# Side-chain substitutions in an antibody against an FMN reductase

The target is an NADPH-dependent FMN reductase from Bacillales.

Target sequence: MVSFKRQIAAADGVLIITPEYNWSVPGVLKNALDWLSRVDKVLINKPVMTAGVSGGMMGTIRAQLHLRQILQSPGLSANVLPPAGNEVLINFASQKFDESGQLIDTATIDLLDQVIEQFVQWIHTHRER

Starting antibody Fv (heavy chain H: and light chain L:, each numbered sequentially, with target residues unprefixed): VH: EVQLVESGGGLVQPGGSLRLSCAASGFTLDYRIMVWVRQAPGKGLEWVAFIRITFGLKYYADTMKGRFTISRDNSKNTLYLQMNSLRAEDTAVYYCTRHHYTSSSFGVWGQGTLVTVSS VL: DIQMTQSPSSLSASVGDRVTITCSASSSVAYVYWYQQKPGKSPKPWIYRTSNLDSGVPSRFSGSGSGTDFTLTISSLQPEDFATYYCQHFFGYTLTFGQGTKVEIK

Here is the predicted structure of the unmutated complex.
């Protein structure tokens, strides 16, 4: 975990991609965030973007809502990209990826490029060069 | 201070190869949609290839398929166009440009580099 | 996939004239973009997302339209406006320019 904390501390921003398990974040993601909230709190004021991929209709919306609340806690206090116009909820994943695992859905590709461009602006606004 | 500068154009024989370069300054090109556009003498603008932000996905106009390859070198902040099996109809000024979703679409253009395919 | 057809291909006009250029898409598009190009120069961004003027573009220019039909209008043509104007569409795998409209003096 020390090496992981160093990688996060050095990053200009963090992208968290999550599945949705039992309407929430995976236990391993929660445990990782709990560890990042202790001692060296590397996510404080760190620019963060959330996204999710699901096989079903909802695109991990419940997991992402919980994730955004978790990231606001005092030990994490991340600068999360605001959700309005920036939600990445990739639903019906089997229809959007080819057999090799490459993303092929044009609307999803266009959304990702738009939100990533917005996230890069967010990083610049909230960090010095 | 955002700038794009193309280079590598010149005279080449049919069937030959050329590599164009587009050096970017004032921004990091790996988080931008980058595009090659060409303009034959006296003709309109024609897209050639582009590379997206997401996974670096690459797309080509049908007439360039299998002959041209777009790439970028993030350590040099430079976009490339490898052109193989060149034909006379590939004679054009080649521009690189950058796309934005939330402002000017192609707001930054280089000055262009001329490629002439002739015996 | 989507073809962009501009009309007219060229026009001659006098300073002070109202000029309208049309751009028709072969199927419905959300937005079009316009560029100005002068001889020997790179294209300049002019209008983005159908109706928004780019930085430094004079207010005599306007853009409008929806679906398949889009226009660029110059309310009172000035000497610096003589150029070729391109419409353009970009979505997914497709990046398409119109063939251009050349605006000439007289």
């Amino acid at each position: 975990m020390v090496s992981f904390k160093r990688q996060i501390a050095a990053a200009d921003g963090v992208l968290i991609i999550t599945p949705e398990y039992n309407w929430s974040v995976p236990g391993v993601l929660k445990n990782a965030l709990d560890w990042l909230s202790r001692v060296d709190k590397v996510l404080i004021n760190k620019p963060v973007m959330t996204a999710g991929v699901s096989g079903g209709m909802m695109g991990t919306i419940r997991a992402q809502l919980h994730l955004r609340q978790i990231l606001q806690s005092p030990g994490l206090s991340a600068n999360v990209l605001p959700p309005a116009g920036n939600e990445v909820l990739i639903n019906f994943a089997s229809q959007k990826f080819d057999e090799s695992g490459q993303l092929i859905d044009t609307a999803t590709i266009d959304l990702l490029d738009q939100v990533i461009e917005q996230f890069v602006q967010w990083i610049h606004t909230h960090r010095e060069r | 201070e955002v700038q794009l500068v193309e280079s590598g154009g010149g005279l080449v024989q049919p069937g030959g190869s050329l590599r164009l370069s587009c050096a970017a300054s004032g921004f990091t090109l790996d988080y931008r949609i980058m595009v090659w556009v060409r303009q034959a003498p006296g003709k309109g603008l024609e897209w050639v290839a582009f590379i997206r932000i997401t996974f670096g996905l690459k797309y080509y106009a049908d007439t360039m398929k299998g002959r041209f390859t777009i790439s970028r070198d993030n350590s040099k902040n430079t976009l490339y166009l490898q052109m193989n099996s060149l034909r006379a109809e590939d004679t054009a000024v080649y521009y690189c440009t950058r796309h934005h979703y939330t402002s000017s679409s192609f707001g930054v253009w280089g000055q262009g580099t001329l490629v002439t395919v002739s015996s | 996939d989507i073809q962009m057809t501009q009309s007219p291909s060229s026009l001659s006009a006098s300073v002070g004239d109202r000029v309208t250029i049309t751009c028709s898409a072969s199927s419905s598009v959300a937005y079009v973009y316009w560029y100005q190009q002068k001889p020997g120069k790179s294209p300049k961004p002019w209008i983005y997302r159908t109706s928004n003027l780019d930085s430094g573009v004079p207010s005599r220019f306007s853009g409008s339209g929806s679906g398949t039909d889009f226009t660029l209008t110059i309310s009172s043509l000035q000497p610096e406006d003589f150029a070729t104007y391109y419409c353009q569409h970009f979505f997914g795998y497709t990046l398409t320019f119109g063939q251009g409209t050349k605006v000439e003096i007289k």

Every structure and every change in binding described here is a computed prediction, not a measurement.

1. Would L:Y31R be a step backward for this binder? Result: Yes, predicted binding worsens. The tyrosine, in CDR-L1, has no stable contact with the target, yet with arginine there the complex cannot be modelled with confidence. The contacts offer no explanation, and the starting design stays.

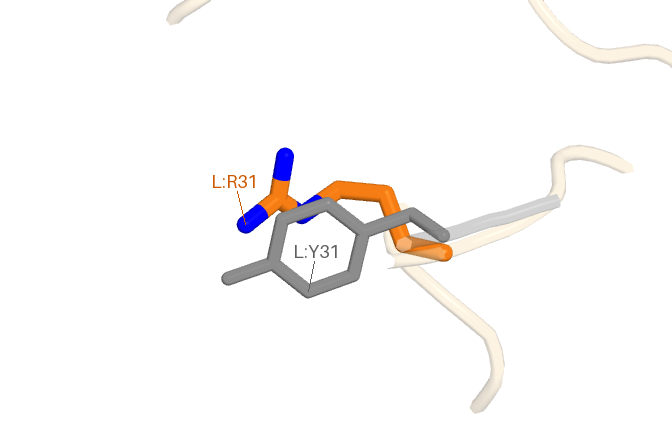
L:Y31R, with no target residue near enough to draw; close-ups show the old side chain in gray, the new one in orange and target residues in blue. Here and below, any dashes link polar atoms that lie close in one sampled model; the description keeps to bonds found in a majority of the models.

2. With L:Y93N, is binding tightened or loosened? Result: Tightened, by the look of the model. This CDR-L3 tyrosine hydrogen-bonds to the backbone of I104 and rests against T106, while asparagine holds neither. H:H100 also loses its hydrogen bond to E117, but the backbone of L:G92 gains one to D110. The smaller side chain may let the loop settle closer to the target helix. This becomes the best design so far.

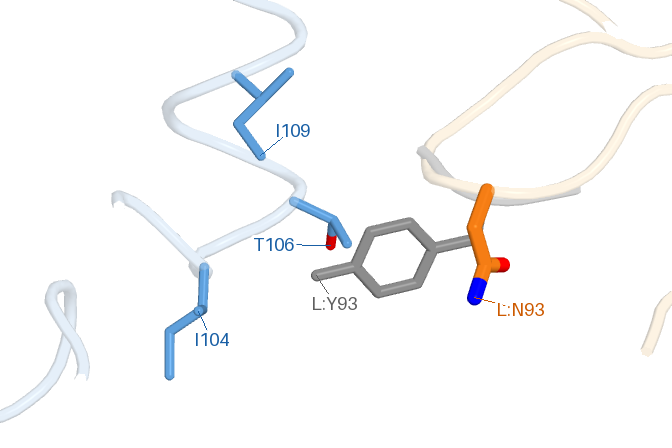
L:Y93N beside target I104, T106 and I109.

3. Are H:R32N, H:I53R, H:Y101N and L:Y31F together an improvement or a regression? Result: A large predicted regression, with no reliable placement on the target. H:R32 only grazes V120, and L:Y31 has no lasting contact. The other two look costlier to replace: H:I53 in CDR-H2 lies against D113 and I116, and H:Y101 in CDR-H3 covers D113, Q114 and E117, with a backbone hydrogen bond to E117. Still, no single substitution can take the blame.

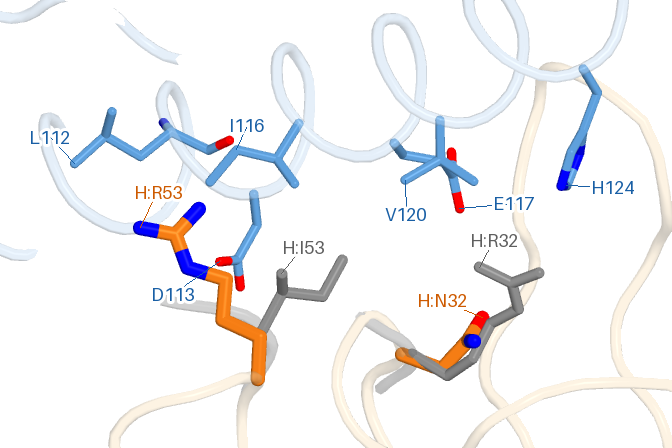
H:I53R and H:R32N laid onto the earlier design's pose, near target D113, I116, E117 and V120.

4. Does H:I53K make a better, worse or equivalent binder? Result: A much worse one, as predicted, and its position on the target is uncertain. Lysine might seem a natural partner for D113, but the isoleucine also meets nonpolar I116. A long, charged side chain probably fits poorly where a compact hydrophobic one sits, which could apply to H:I53R too.

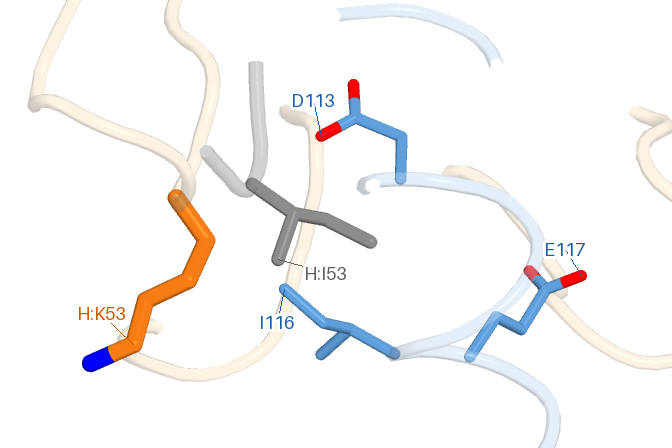
H:I53K laid onto the earlier design's pose, with target D113, I116 and E117.

5. Should H:R52Y be avoided? Result: Yes, predicted binding drops sharply. This CDR-H2 arginine lies along I109 and forms salt bridges with D110 and D113, which sit about a turn apart on the target helix. Tyrosine offers bulk and a hydroxyl but no positive charge. No trustworthy pose emerges, plausibly because those salt bridges anchor the antibody.

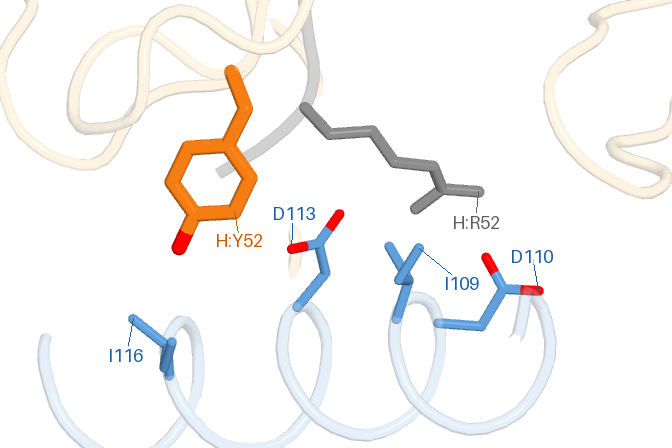
H:R52Y laid onto the earlier design's pose, facing target I109, D110 and D113.

6. Is H:T102P likely to harm binding? Result: Yes, the predicted harm is large, and the model finds no convincing way to dock the variant. The threonine in CDR-H3 sits against Q118. Proline removes both its hydroxyl and its backbone NH and restricts the loop's shape, which may also displace neighboring H:Y101.

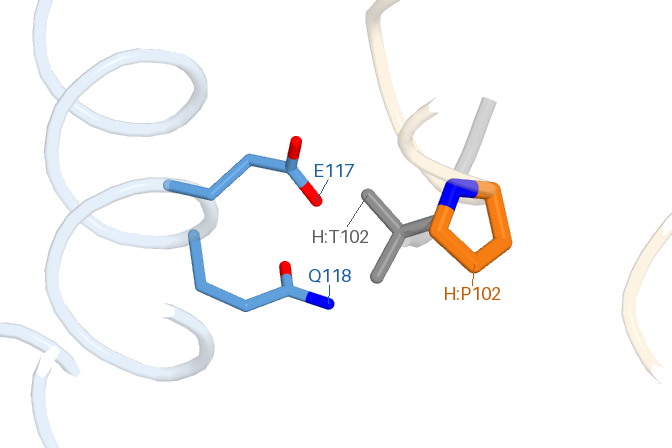
H:T102P laid onto the earlier design's pose, next to target E117 and Q118.

7. Would combining H:H100S, H:F106Q, L:A30S and L:Y31R set the binder back? Result: No, it is a predicted step forward. In CDR-H3, serine hydrogen-bonds to E117, which the histidine only brushes. L:R31 comes within light contact of Q114, while H:106 and L:30 stay clear of the target before and after. A small hydroxyl suits a carboxylate, but the credit belongs to the group. L:Y31R fares worse alone in trial 1, so its surroundings may matter. All four are carried forward.

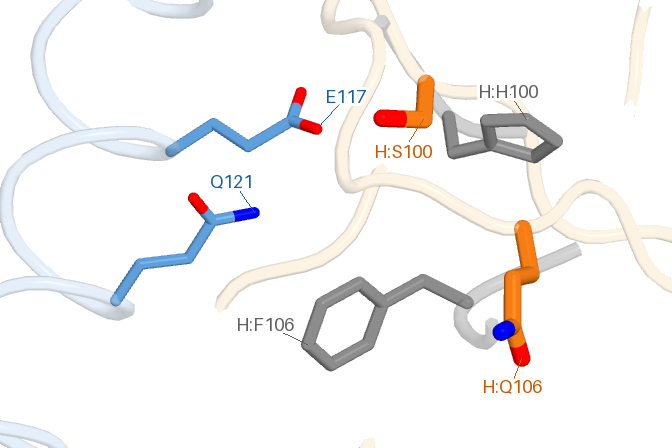
H:H100S and H:F106Q, with target E117 and Q121.

8. With H:T54H, H:S100H, L:R31F and L:F91S, is the grip tighter or looser? Result: Looser, according to the prediction. H:T54 touches L112 and hydrogen-bonds to D113, whereas histidine leans on I116 instead. H:S100H gives up the bond to E117, and L:31 skims Q114 either way. L:F91S trades packing against A107 and D110 for a hydrogen bond to D110. H:R52 also loses I109 and its salt bridge to D110. New contacts with I116, E117 and Q121 apparently do not compensate, though the substitutions cannot be judged separately.

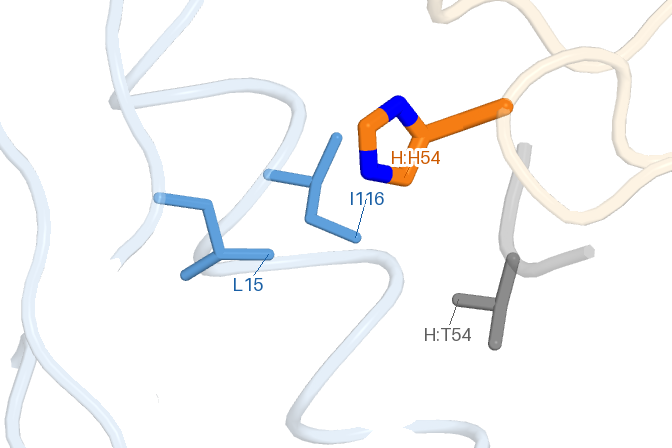
H:T54H near target L15 and I116, with the old binder laid onto the new pose.

9. Is H:Y101H an improvement or a regression on the best design so far? Result: A predicted regression. The tyrosine spans D113, Q114 and E117 and hydrogen-bonds to D110. Histidine keeps Q114 and the backbone bond to E117 but loses the rest, even as H:T54 gains a bond to the backbone of D113. The shorter ring seems unable to reach across as much of the helix.

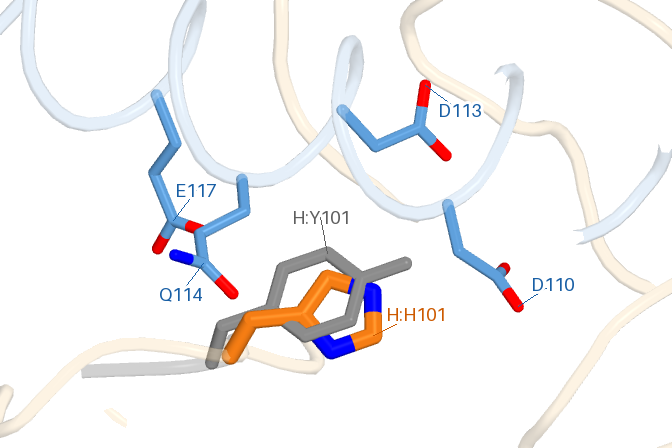
H:Y101H alongside target D110, D113, Q114 and E117.

10. How does H:I53L rate: better, worse or equivalent? Result: Worse in the model. Leucine meets D113, I116 and E117 just as isoleucine does, but H:R52 loses its salt bridge to D110 and H:L57 comes away from I109. Moving the side chain's branch point may nudge CDR-H2 out of place. Together with trial 4, this suggests that shape matters here as well as hydrophobicity.

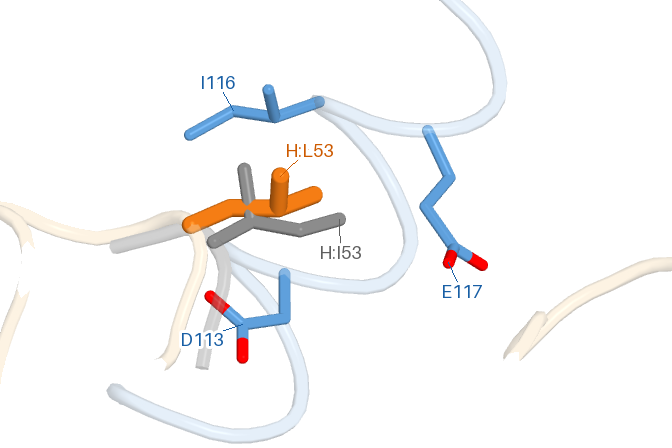
H:I53L against target D113, I116 and E117.

11. Is H:Y31N one to avoid? Result: Not necessarily; it is predicted to be neutral. Tyrosine and asparagine both rest on V120 from CDR-H1, and the variant adds a backbone hydrogen bond from H:T102 to E117. This contact does not appear to need an aromatic ring. With no clear gain, the tyrosine stays.

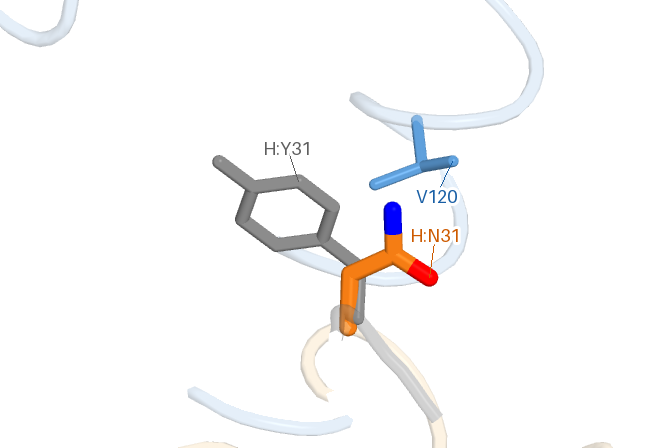
H:Y31N next to target V120.

12. Is H:R32G likely to be harmful? Result: No, it is predicted to help greatly. The CDR-H1 arginine scarcely reaches E117, and glycine makes no stable contact. The changes show up in CDR-H2: H:F55 now settles onto I109, L112 and D113, while H:I53 leaves D113 and I116 and H:R52 stops packing against D113, though it keeps the salt bridge. Removing a bulky side chain, or freeing the backbone, may let the loops reseat with the phenyl ring on a hydrophobic patch. This is now the best design so far.

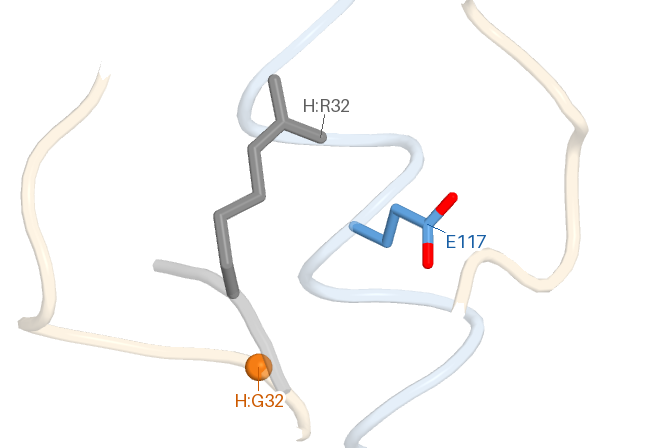
H:R32G near target E117.

13. Would H:Y31N, L:R31Q, L:F91S and L:G92P together be a step backward? Result: No, the prediction is more like standing still. Asparagine only skims I116 and V120. L:R31, which by now forms a salt bridge with D110, loses it as glutamine, and L:F91S gives up A107 and D110. Proline sits more snugly against T106 and D110 than glycine does. H:I33 also leaves D113, and H:T102 leaves Q118. Either these contacts matter little or the proline offsets them. None of the substitutions is kept.

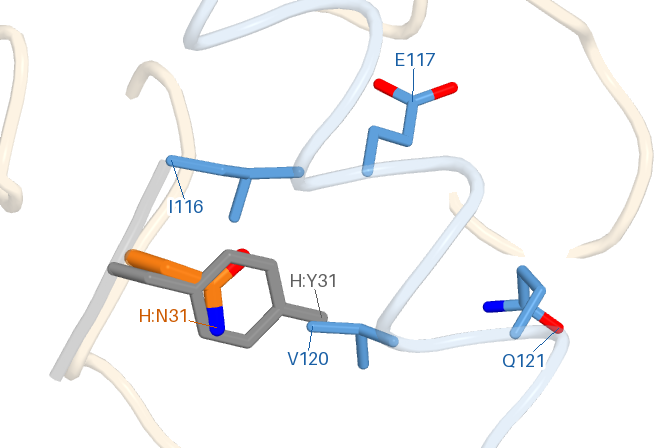
H:Y31N with target I116, E117, V120 and Q121.

14. With L:G92P alone, does binding tighten or loosen? Result: Seemingly neither, in the model. Glycine lightly touches T106 and D110, proline packs against T106, and H:F55 picks up L103 in a target loop. CDR-L3 tolerates the rigid residue without clear benefit, so glycine remains. That makes it less likely that proline masks large losses in trial 13.

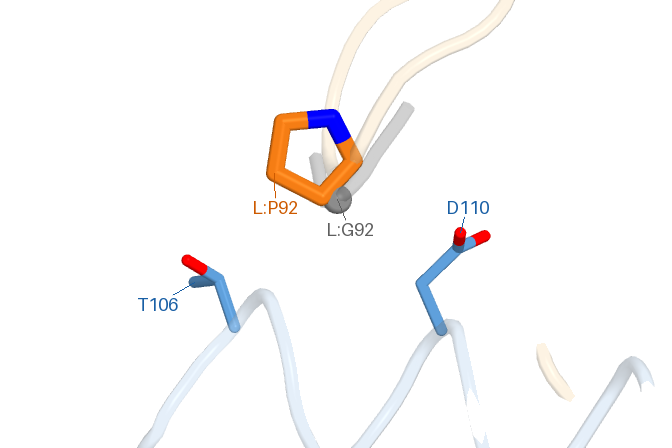
L:G92P beside target T106 and D110.

15. For binding, is H:F55V an improvement or a regression? Result: A regression, as computed. Phenylalanine covers I109, L112 and D113, while valine makes only glancing contact with Q102, I109 and L112. H:L57 also loses I109, and H:T54 gains a hydrogen bond to D113. Valine is hydrophobic too, but probably too short to cover this patch.

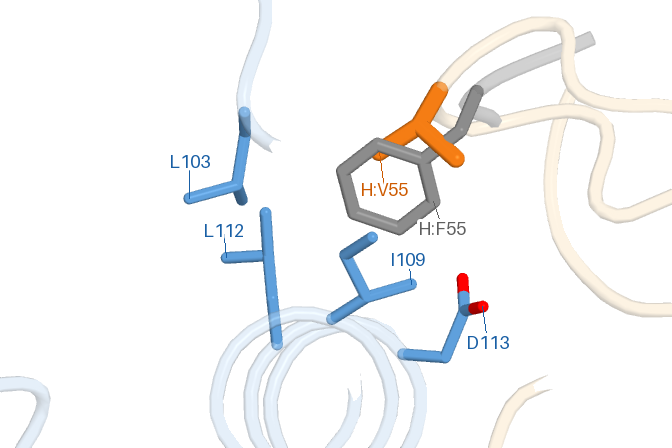
H:F55V facing target L103, I109, L112 and D113.

16. Is the H:R52H variant a better, worse or equivalent binder? Result: Far worse, by prediction. Histidine still lies against I109, but a hydrogen bond to D113 replaces the salt bridges to D110 and D113. H:F55 also loses D113, despite added contacts elsewhere with Q102, T106 and E117. Like tyrosine, a mostly uncharged histidine seems unable to replace arginine's long reach and positive charge.

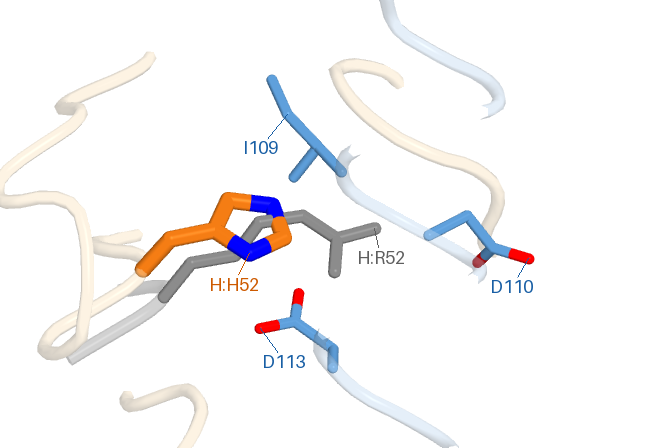
H:R52H with target I109, D110 and D113.

The best design overall comes from trial 12 and carries H:R32G, H:H100S, H:F106Q, L:A30S, L:Y31R and L:Y93N. Its interface is modelled with confidence, and it is predicted to bind far better than the starting antibody.

Final sequence: VH: EVQLVESGGGLVQPGGSLRLSCAASGFTLDYGIMVWVRQAPGKGLEWVAFIRITFGLKYYADTMKGRFTISRDNSKNTLYLQMNSLRAEDTAVYYCTRHSYTSSSQGVWGQGTLVTVSS VL: DIQMTQSPSSLSASVGDRVTITCSASSSVSRVYWYQQKPGKSPKPWIYRTSNLDSGVPSRFSGSGSGTDFTLTISSLQPEDFATYYCQHFFGNTLTFGQGTKVEIK

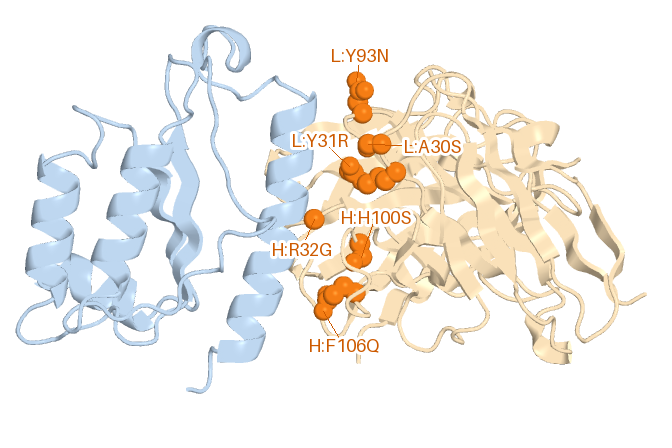
The whole final complex, with the target in pale blue, the binder in pale orange and side chains that differ from the start as orange spheres.

What does this target want from a binder? The predictions favor one that matches both the acidic and the hydrophobic parts of the helix from T106 to Q121. They favor arginine at H:52 to pair with D110 and D113, a large hydrophobic ring at H:55 over I109 and L112, and tyrosine at H:101 to stretch from D110 to E117. Small hydroxyl side chains at H:100 and H:102 hydrogen-bond to E117 in the final model, though the serine's benefit is never isolated.

Smaller residues also pay off in places, with glycine favored at H:32 and asparagine at L:93, although neither holds the target directly. H:31 and L:92 tolerate the substitutions tried, and the contacts of L:R31 and L:F91 appear less critical than those of the heavy chain. The predictions argue against tyrosine or histidine at H:52, lysine or even leucine at H:53, shrinking H:55 or H:101, and proline at H:102. Even on this acidic surface, positive charge appears to help only where it is well placed.